The target, a Paenibacillus helix-turn-helix conjugative transposon-like domain-containing protein (possibly one domain of it): MEAQKLAVSLSEDQFVNLLHMVQQHGDQAAMLELLHYYEEDMKHLSKYLRMPYEDAMQTLRTELLELVTTGLAE

The starting binder, a 124-residue nanobody numbered sequentially along its chain: EVQLVESGGGVVQPGGSLRLSCAASGFTFSKAFMYWYRQAAGIERELIASILIRGTTIYVDSVKGRFTISRDNSENTMYLQMNSLRAEDTGLYYCTAGTNVGGGRFFGLNGDYWGQGTLVTVSS

Modelled complex:
């Protein structure tokens, strides 16, 4: 984990609010903020996928969307 | 509460195979990212393989082609098939999960739920 990855910082309350906005309201801007928050983690993991960079990033974004939307139905 | 129990470790000769299991409970297994880490003596735990919700698999270069991660959502169990084992694969193997209910990073980087691990020893 590189120390420079945390250019974006969220408080716990901000994170919970963004998650709520996505899950309850389909808020696109909130979803973009969550994607931005995890962008450096996705870039790090993308190098281990055997596909072009942009395809790897889209795959990881799709997985993140699934994770964000899946657990709240319970 | 979250529980993760690793099993299947043992002593094996170089070139041999082992299959590790990770039995999970206390969370919705089918809706979690799942990870294998290992720790060799004197080294920090390292991520070696991941399997995500939609089935994406991720491997570090040192295990790619030799290890296969899989999951069985009906049994709440993740597996690591380890083939062509080498001495450098010796270590304690851990599984962990990334969920959206723990307040941490979704890609398992914070390691909030660690079991005891299962020991793999590769020696002649």
């Amino acid at each position: 984990m590189e120390a420079q990855k945390l250019a974006v910082s969220l408080s716990e309350d901000q994170f919970v609010n963004l998650l709520h906005m996505v899950q309850q309201h389909g808020d696109q801007a909130a979803m973009l903020e969550l994607l931005h928050y995890y962008e450096e983690d996705m870039k790090h993991l993308s190098k281990y996928l055997r596909m072009p960079y942009e395809d790897a990033m889209q795959t990881l974004r799709t997985e993140l969307l699934e994770l964000v939307t899946t657990g709240l139905a319970e | 509460e979250v529980q993760l129990v690793e099993s299947g470790g043992g002593v094996v000769q170089p070139g041999g195979s082992l299959r590790l299991s990770c039995a999970a409970s206390g969370f919705t297994f089918s809706k979690a990212f799942m990870y294998w880490y290992r720790q060799a003596a004197g080294i920090e735990r390292e991520l070696i393989a991941s399997i995500l919700i939609r089935g994406t698999t991720i491997y570090v270069d040192s295990v790619k082609g030799r290890f296969t991660i899989s999951r069985d959502n009906s049994e709440n169990t993740m597996y690591l098939q380890m083939n062509s084992l080498r001495a450098e694969d010796t270590g304690l193997y851990y599984c962990t999960a990334g969920t959206n209910v723990g307040g941490g990073r979704f890609f398992g980087l914070n390691g909030d739920y660690w079991g005891q691990g299962t020991l793999v020893t590769v020696s002649s």

The site was largely helical, with nonpolar and aromatic target residues, including F15, Y38, L45, L64 and L67, alongside the acidic D41, E63 and E66. The binder's CDR1 and CDR2 loops gathered around target E63, while CDR3 covered much of the nonpolar surface. All structures and changes in binding described here were computed, not measured.

## Variant 1

The K31N, F33A, T56K, F106L variant showed greatly reduced predicted binding. It could not be placed reliably on the target. Originally, binder F33 and F106 had both rested against target L67, and binder T56 had hydrogen-bonded to target E63. Removing the rings and the hydroxyl plausibly undermined both parts of the site.

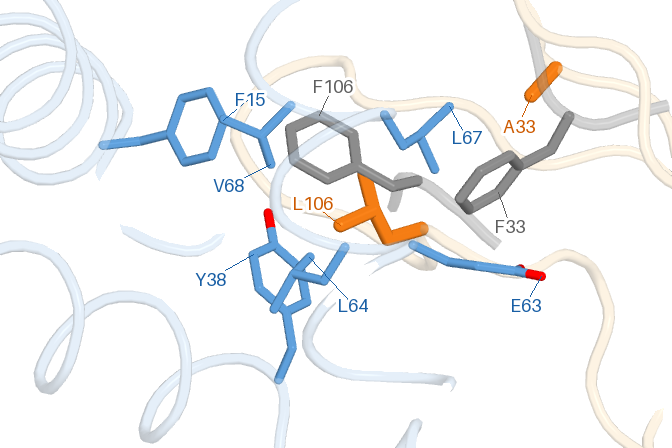
F106L and F33A near target F15, Y38, E63 and L67, with old side chains gray, new ones orange and target residues blue. Throughout, dashed lines are the polar contacts of just the one model drawn; the text counts only contacts that most of the models share.

## Variant 2

For F33L alone, the prediction was worse binding. The phenylalanine had lain against target E63 and L67, whereas leucine only grazed E63, and binder T56 lost its hydrogen bonds to that glutamate. The flat ring may have helped seat the neighboring polar contacts.

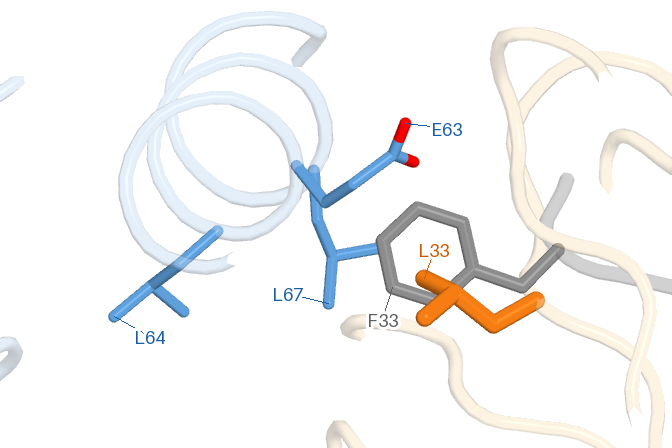
F33L beside target E63, L64 and L67.

## Variant 3

In this binder, L52Y boosted predicted binding, and the swap was kept. Leucine at this CDR2 position had met only target E63, while tyrosine also reached L60. The longer aromatic side chain probably filled more of the space along the helix, although binder F107 lost touch with target M42.

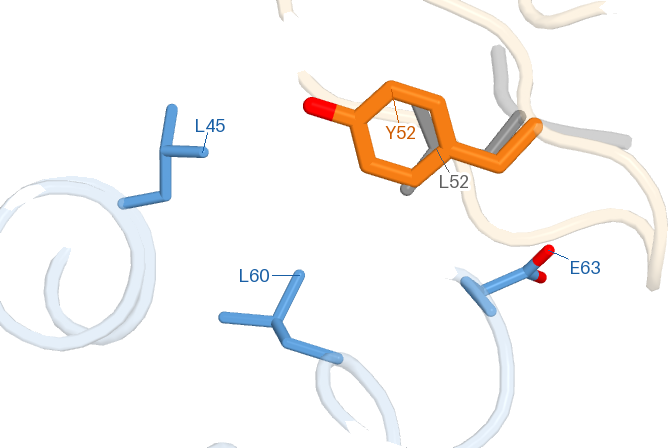
L52Y with target L45, L60 and E63.

## Variant 4

F27V, T28W, Y52A and N100V together gave far looser computed binding than the best design so far. No dependable complex emerged. Alanine removed the newly gained ring, and valine could not reproduce the hydrogen bonds from the binder's N100 side chain to the backbone of target L67 and T70. Binder F27 and T28 had made no lasting contact but may have shaped CDR1.

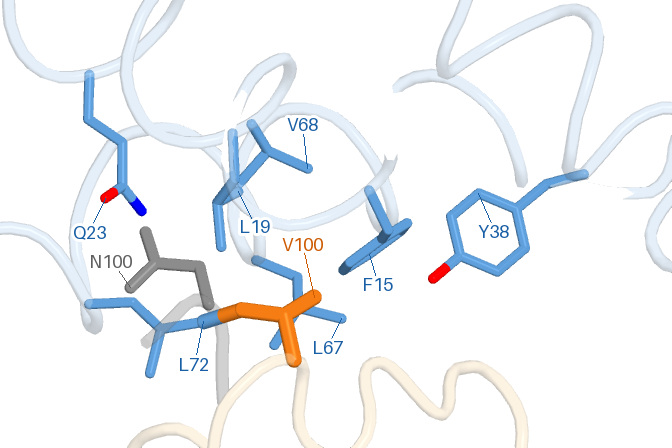
N100V among target Q23, L67 and V68.

## Variant 5

After R54S, the binder was predicted to bind more loosely. This CDR2 arginine had leaned on target T62 and E63 and formed a salt bridge with E66. Serine, short and neutral, kept only the backbone hydrogen bond to E63. A new salt bridge from binder R105 to target D41 apparently did not make up the loss.

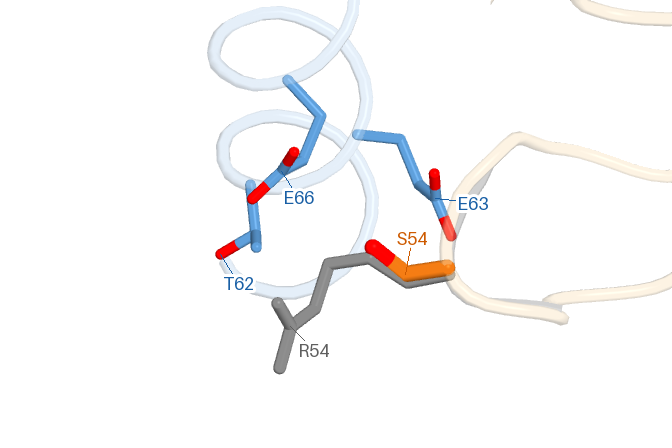
R54S facing target T62, E63 and E66.

## Variant 6

Modelled with the target, the T28R, A32D, F33L, F107Q variant seemed a much weaker binder. Its position was uncertain. Besides repeating the unfavorable F33L, it put a charge at binder position 32, formerly near target L67, and a polar amide where binder F107 had met target Y38 and L45. Both presumably suited these nonpolar surroundings poorly.

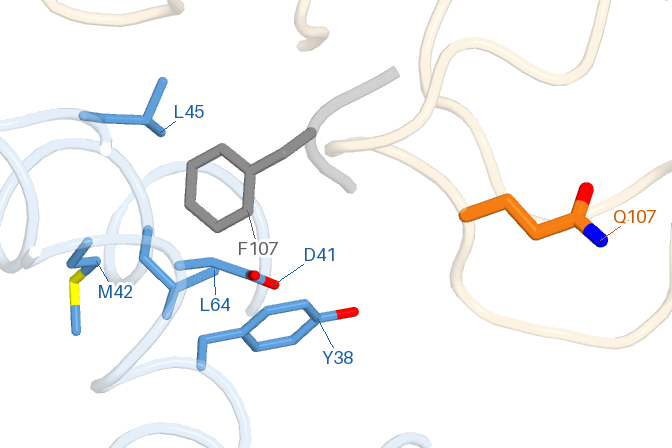
F107Q, overlaid on the earlier design's pose, near target Y38, M42 and L45.

## Variant 7

The K31R, G98A variant showed improved predicted binding and became the best design so far. In CDR1, arginine kept lysine's salt bridge to target E66 and exchanged contact with T70 for a hydrogen bond to the E66 backbone, a double role that suits a guanidinium group.

Binder residue 98, in CDR3, only brushed target L67 before and after. Nearby, however, binder V101 settled against target L19, Y38 and V68, while binder N100 let go of target L67 and T70. Either swap, or both, could have produced the gain.

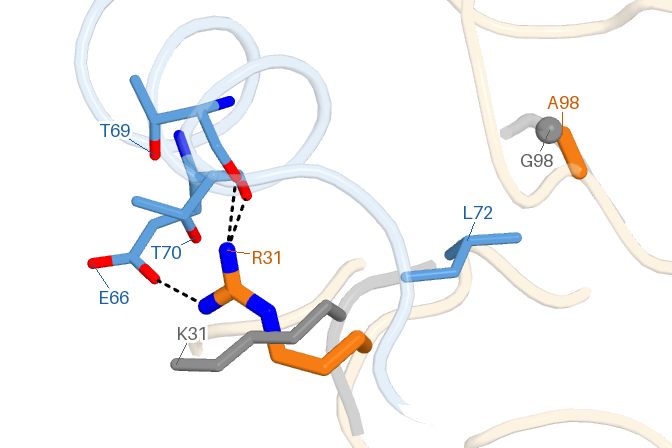
K31R and G98A with target E66, T69 and T70.

## Variant 8

R54S with G102S meant, in short, worse predicted binding. Binder S54 again lacked the salt bridge to target E66. In CDR3, S102 lost glycine's backbone hydrogen bond to target Y38, which binder G103 took up instead.

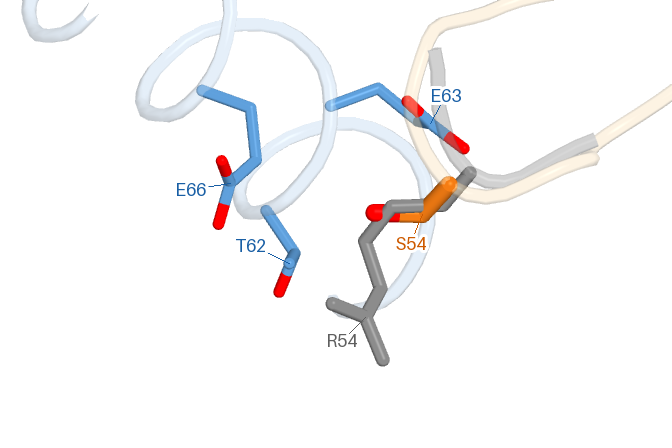
R54S alongside target T62, E63 and E66.

## Variant 9

On its own in this binder, R54S reduced predicted binding. The packing against target T62, E63 and E66 vanished along with the salt bridge, with no notable change elsewhere. Losing this arginine thus appeared costly even without G102S, and even with binder R31 also serving target E66.

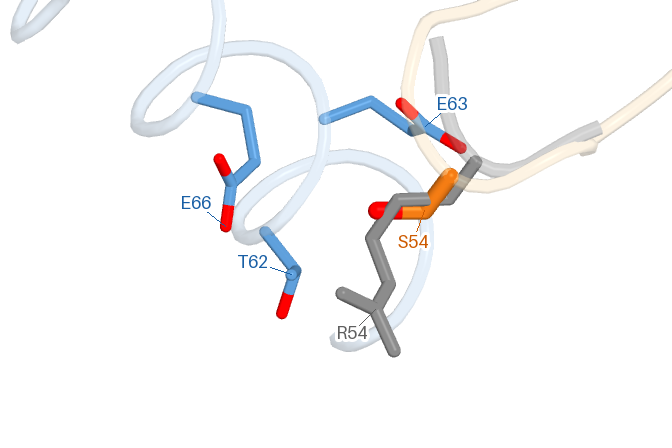
R54S next to target T62, E63 and E66.

## Variant 10

R31S, G55L, A98P and G108E gave a complex predicted to be far looser than that of the best design so far. Binder S31 no longer held target E66, binder E108 brought a negative charge close to target D41, and binder V101 left target L19 and Y38. Lost attraction, added repulsion and a proline-distorted CDR3 may all have contributed.

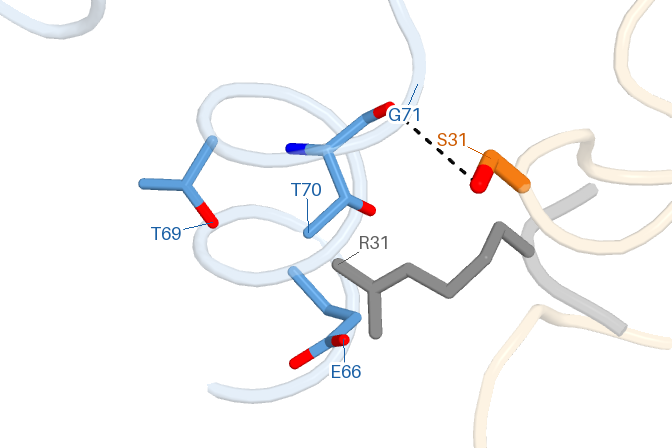
R31S near target E66, T70 and G71.

## Variant 11

After F33Y, the binder was predicted to hold the target less tightly. The ring still lay on target E63 and L67, and the hydroxyl added hydrogen bonds to the backbone of E63 and L64, so the contacts did not explain the decline. Stripping water from that hydroxyl may have cost more than the bonds returned.

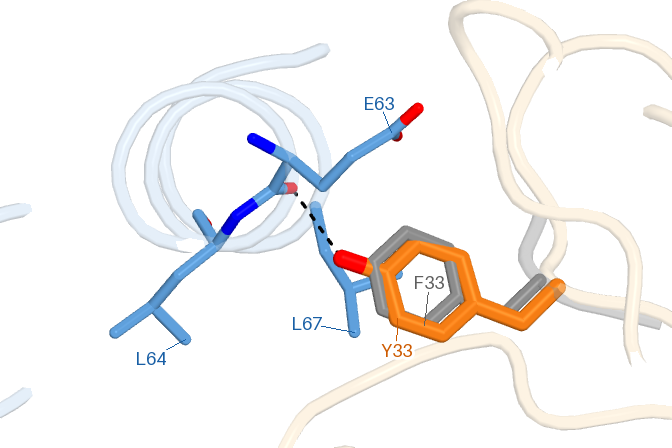
F33Y against target E63, L64 and L67.

## Variant 12

In the modelled complex, the I58F variant was seemingly a weaker binder. This CDR2 residue stayed on target L45 and Y48 but lost M1, while binder Y52 and F107 parted from target L60 and Y38, respectively. The bulkier ring perhaps nudged other side chains out of place.

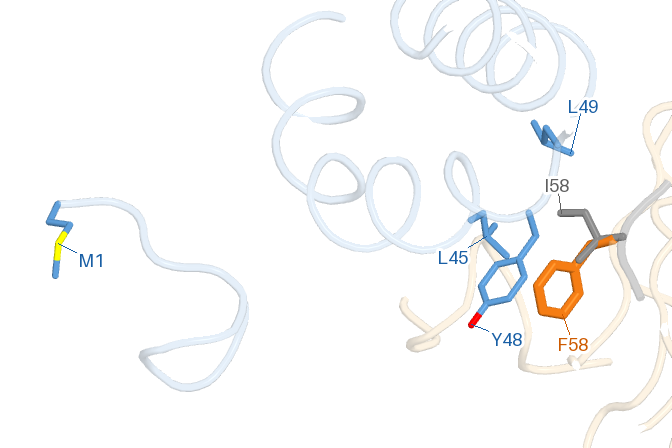
I58F with target M1, L45, Y48 and L49.

## Variant 13

The I53N, N100M, G103I, F107Y variant showed sharply reduced predicted binding. Without a trustworthy structure, only the old contacts offered clues. Binder I53 had provided a nonpolar surface for target E66 and L67, binder N100 had hydrogen-bonded to target Q23, and the flexible binder G103 had bonded through its backbone to target Y37. Any of these could have suffered.

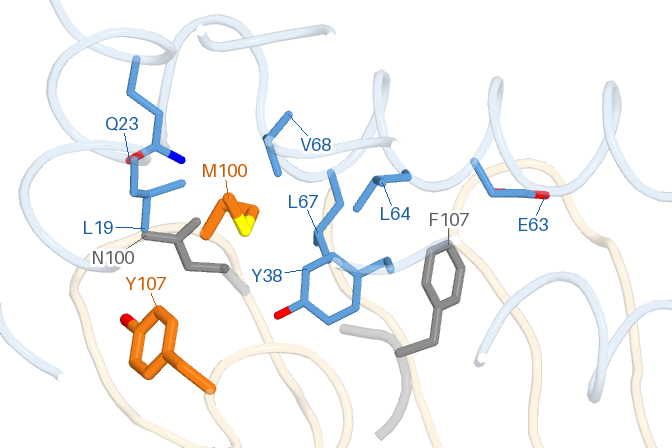
F107Y and N100M, superimposed on the earlier design's pose, near target Q23, Y38 and L64.

## Variant 14

For F107Y alone, the short answer was essentially no predicted change in binding, and it was not adopted. Phenylalanine had contacted target Y38, M42, L45 and L64, while tyrosine retained only L45. The thinner contacts did not account for the even result, but this swap alone seemed unlikely to explain the preceding decline.

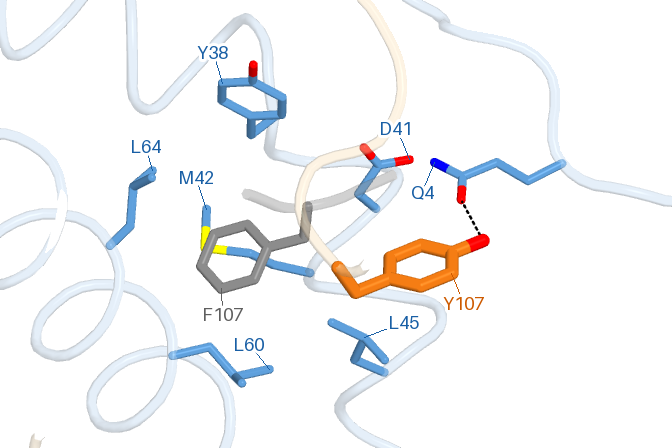
F107Y among target Y38, M42, L45 and L64.

## Variant 15

In this binder, T57I, G102S, G103P and F106P together boosted predicted binding, and all were carried forward. Binder P103 traded glycine's backbone hydrogen bond to target Y37 for packing against F15, and binder S102 preserved the backbone bond to target Y38. Binder F106, by then resting only on target A3, gave way to a proline that skimmed target D41. Binder residue 57 stayed at the fringe of target L49. The prolines may have stiffened a glycine-rich CDR3 in a useful shape, though no swap was tested alone.

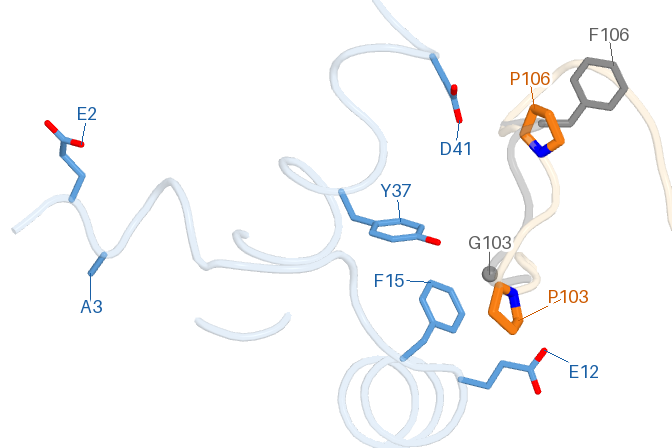
F106P and G103P with target A3, F15, Y37 and D41.

## Variant 16

T56D with P106R was practically indistinguishable in computed binding from the best design so far, which was retained. Binder D56 lost threonine's hydrogen bonds to target E63 and set a like charge beside it, while binder R106 gained packing on target D41. A loss and a gain may have cancelled.

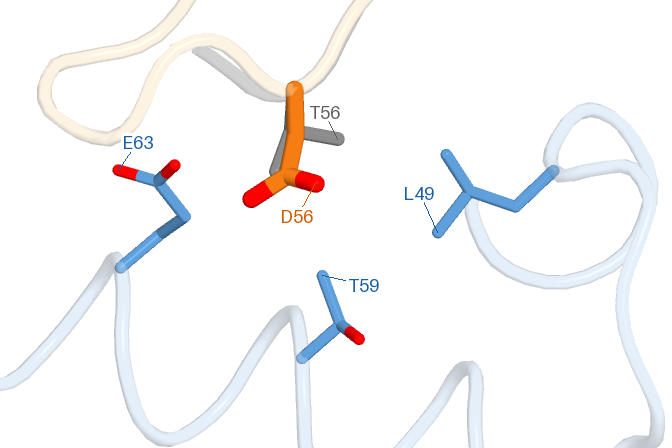
T56D beside target L49, T59 and E63.

## Variant 17

After A98Y, V101K, P106R and F107L, the binder was predicted to bind far more loosely. Binder K101 abandoned valine's nonpolar patch of target F15, L19, Y38 and V68, and binder L107 fell short of target M42 and L64. Hydrogen bonds to target Q23 and Y38 also disappeared. A salt bridge from binder R106 to target D41 seemingly could not offset this disruption of CDR3.

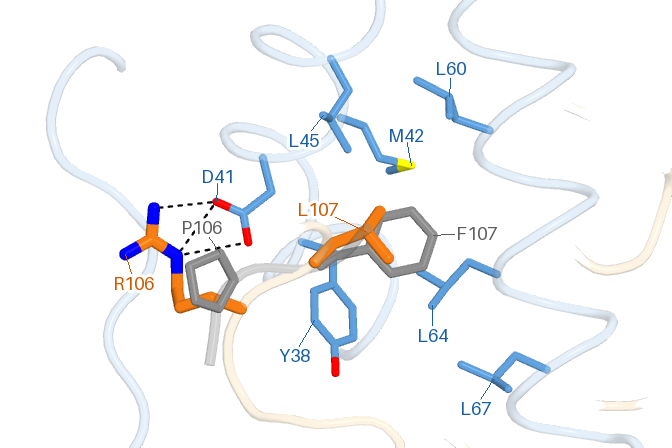
F107L and P106R near target Y38, D41, M42 and L64.

## Variant 18

Modelled in the proline-containing loop, the F107Y variant was seemingly no different as a binder, so phenylalanine stayed. This time tyrosine kept the ring's contacts and added hydrogen bonds to the backbone of target L60 and L64. These perhaps only repaid the cost of burying the hydroxyl.

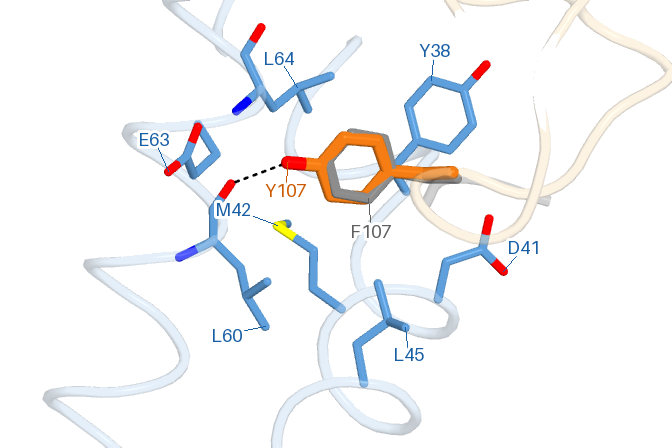
F107Y with target Y38, L45, L60 and L64.

## Variant 19

The R31E, I53V, F107G, L109G variant showed greatly reduced predicted binding. Charge reversal at binder position 31 ended its salt bridge to target E66, and the shorter binder V53 lost target L67. The glycines removed side chains that had covered target L45 and its surroundings. The binder shifted and gained contacts with target Y48, plausibly because both ends of its original interface had been disturbed.

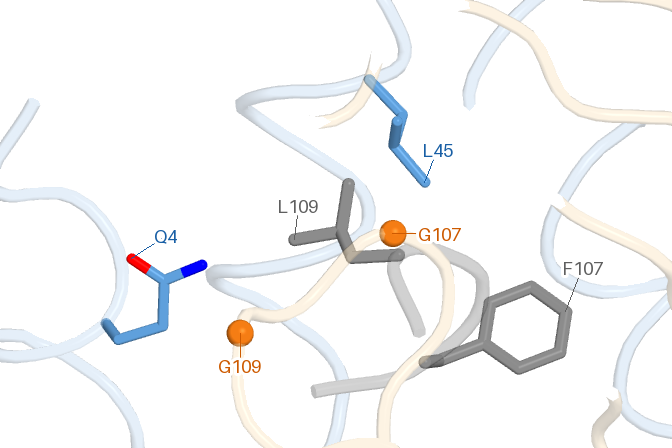
F107G and L109G near target Q4 and L45, with the old binder overlaid on the new pose.

## What the predictions favored

The best design overall was variant 15, predicted to bind far better than the start. It carried K31R, L52Y, T57I, G98A, G102S, G103P and F106P: EVQLVESGGGVVQPGGSLRLSCAASGFTFSRAFMYWYRQAAGIERELIASIYIRGTIIYVDSVKGRFTISRDNSENTMYLQMNSLRAEDTGLYYCTAATNVSPGRPFGLNGDYWGQGTLVTVSS

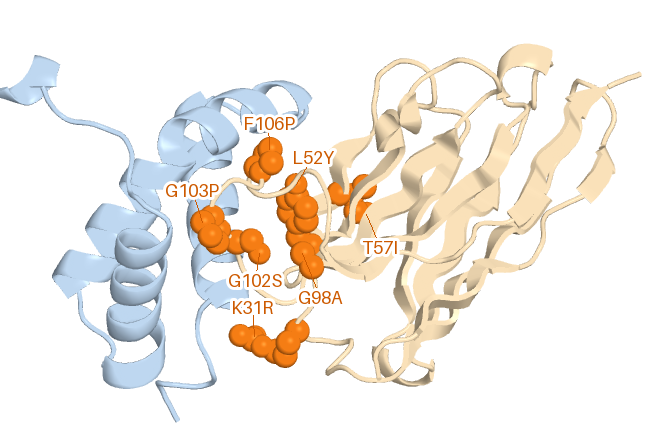
The whole final complex, with the target pale blue, the binder pale orange and side chains that differ from the start as orange spheres.

Along the helix bearing target E63 and E66, the predictions favored positive charge surrounded by close packing. Binder R31 and R54 paired with target E66, with the clearest evidence for R54. Binder F33, Y52, I53 and T56 enclosed target E63, which hydrogen-bonded to the CDR2 backbone and the threonine. The fit was specific: tyrosine surpassed leucine at binder position 52, phenylalanine surpassed leucine and tyrosine at 33, and isoleucine surpassed phenylalanine at nearby 58.

On the nonpolar surface, they favored a CDR3 with a compact hydrophobic residue at 101, phenylalanine or tyrosine at 107 and leucine at 109, supported by N100 bonding to target Q23 and by prolines at 103 and 106. Most of that evidence came from combined swaps. The predictions argued against shortening R54, stripping or charging the hydrophobic anchors, and placing acids at binder positions 31 or 108, though those acids were never tried alone. Extra hydrogen bonds from a hydroxyl at binder position 33 or 107 brought no predicted gain.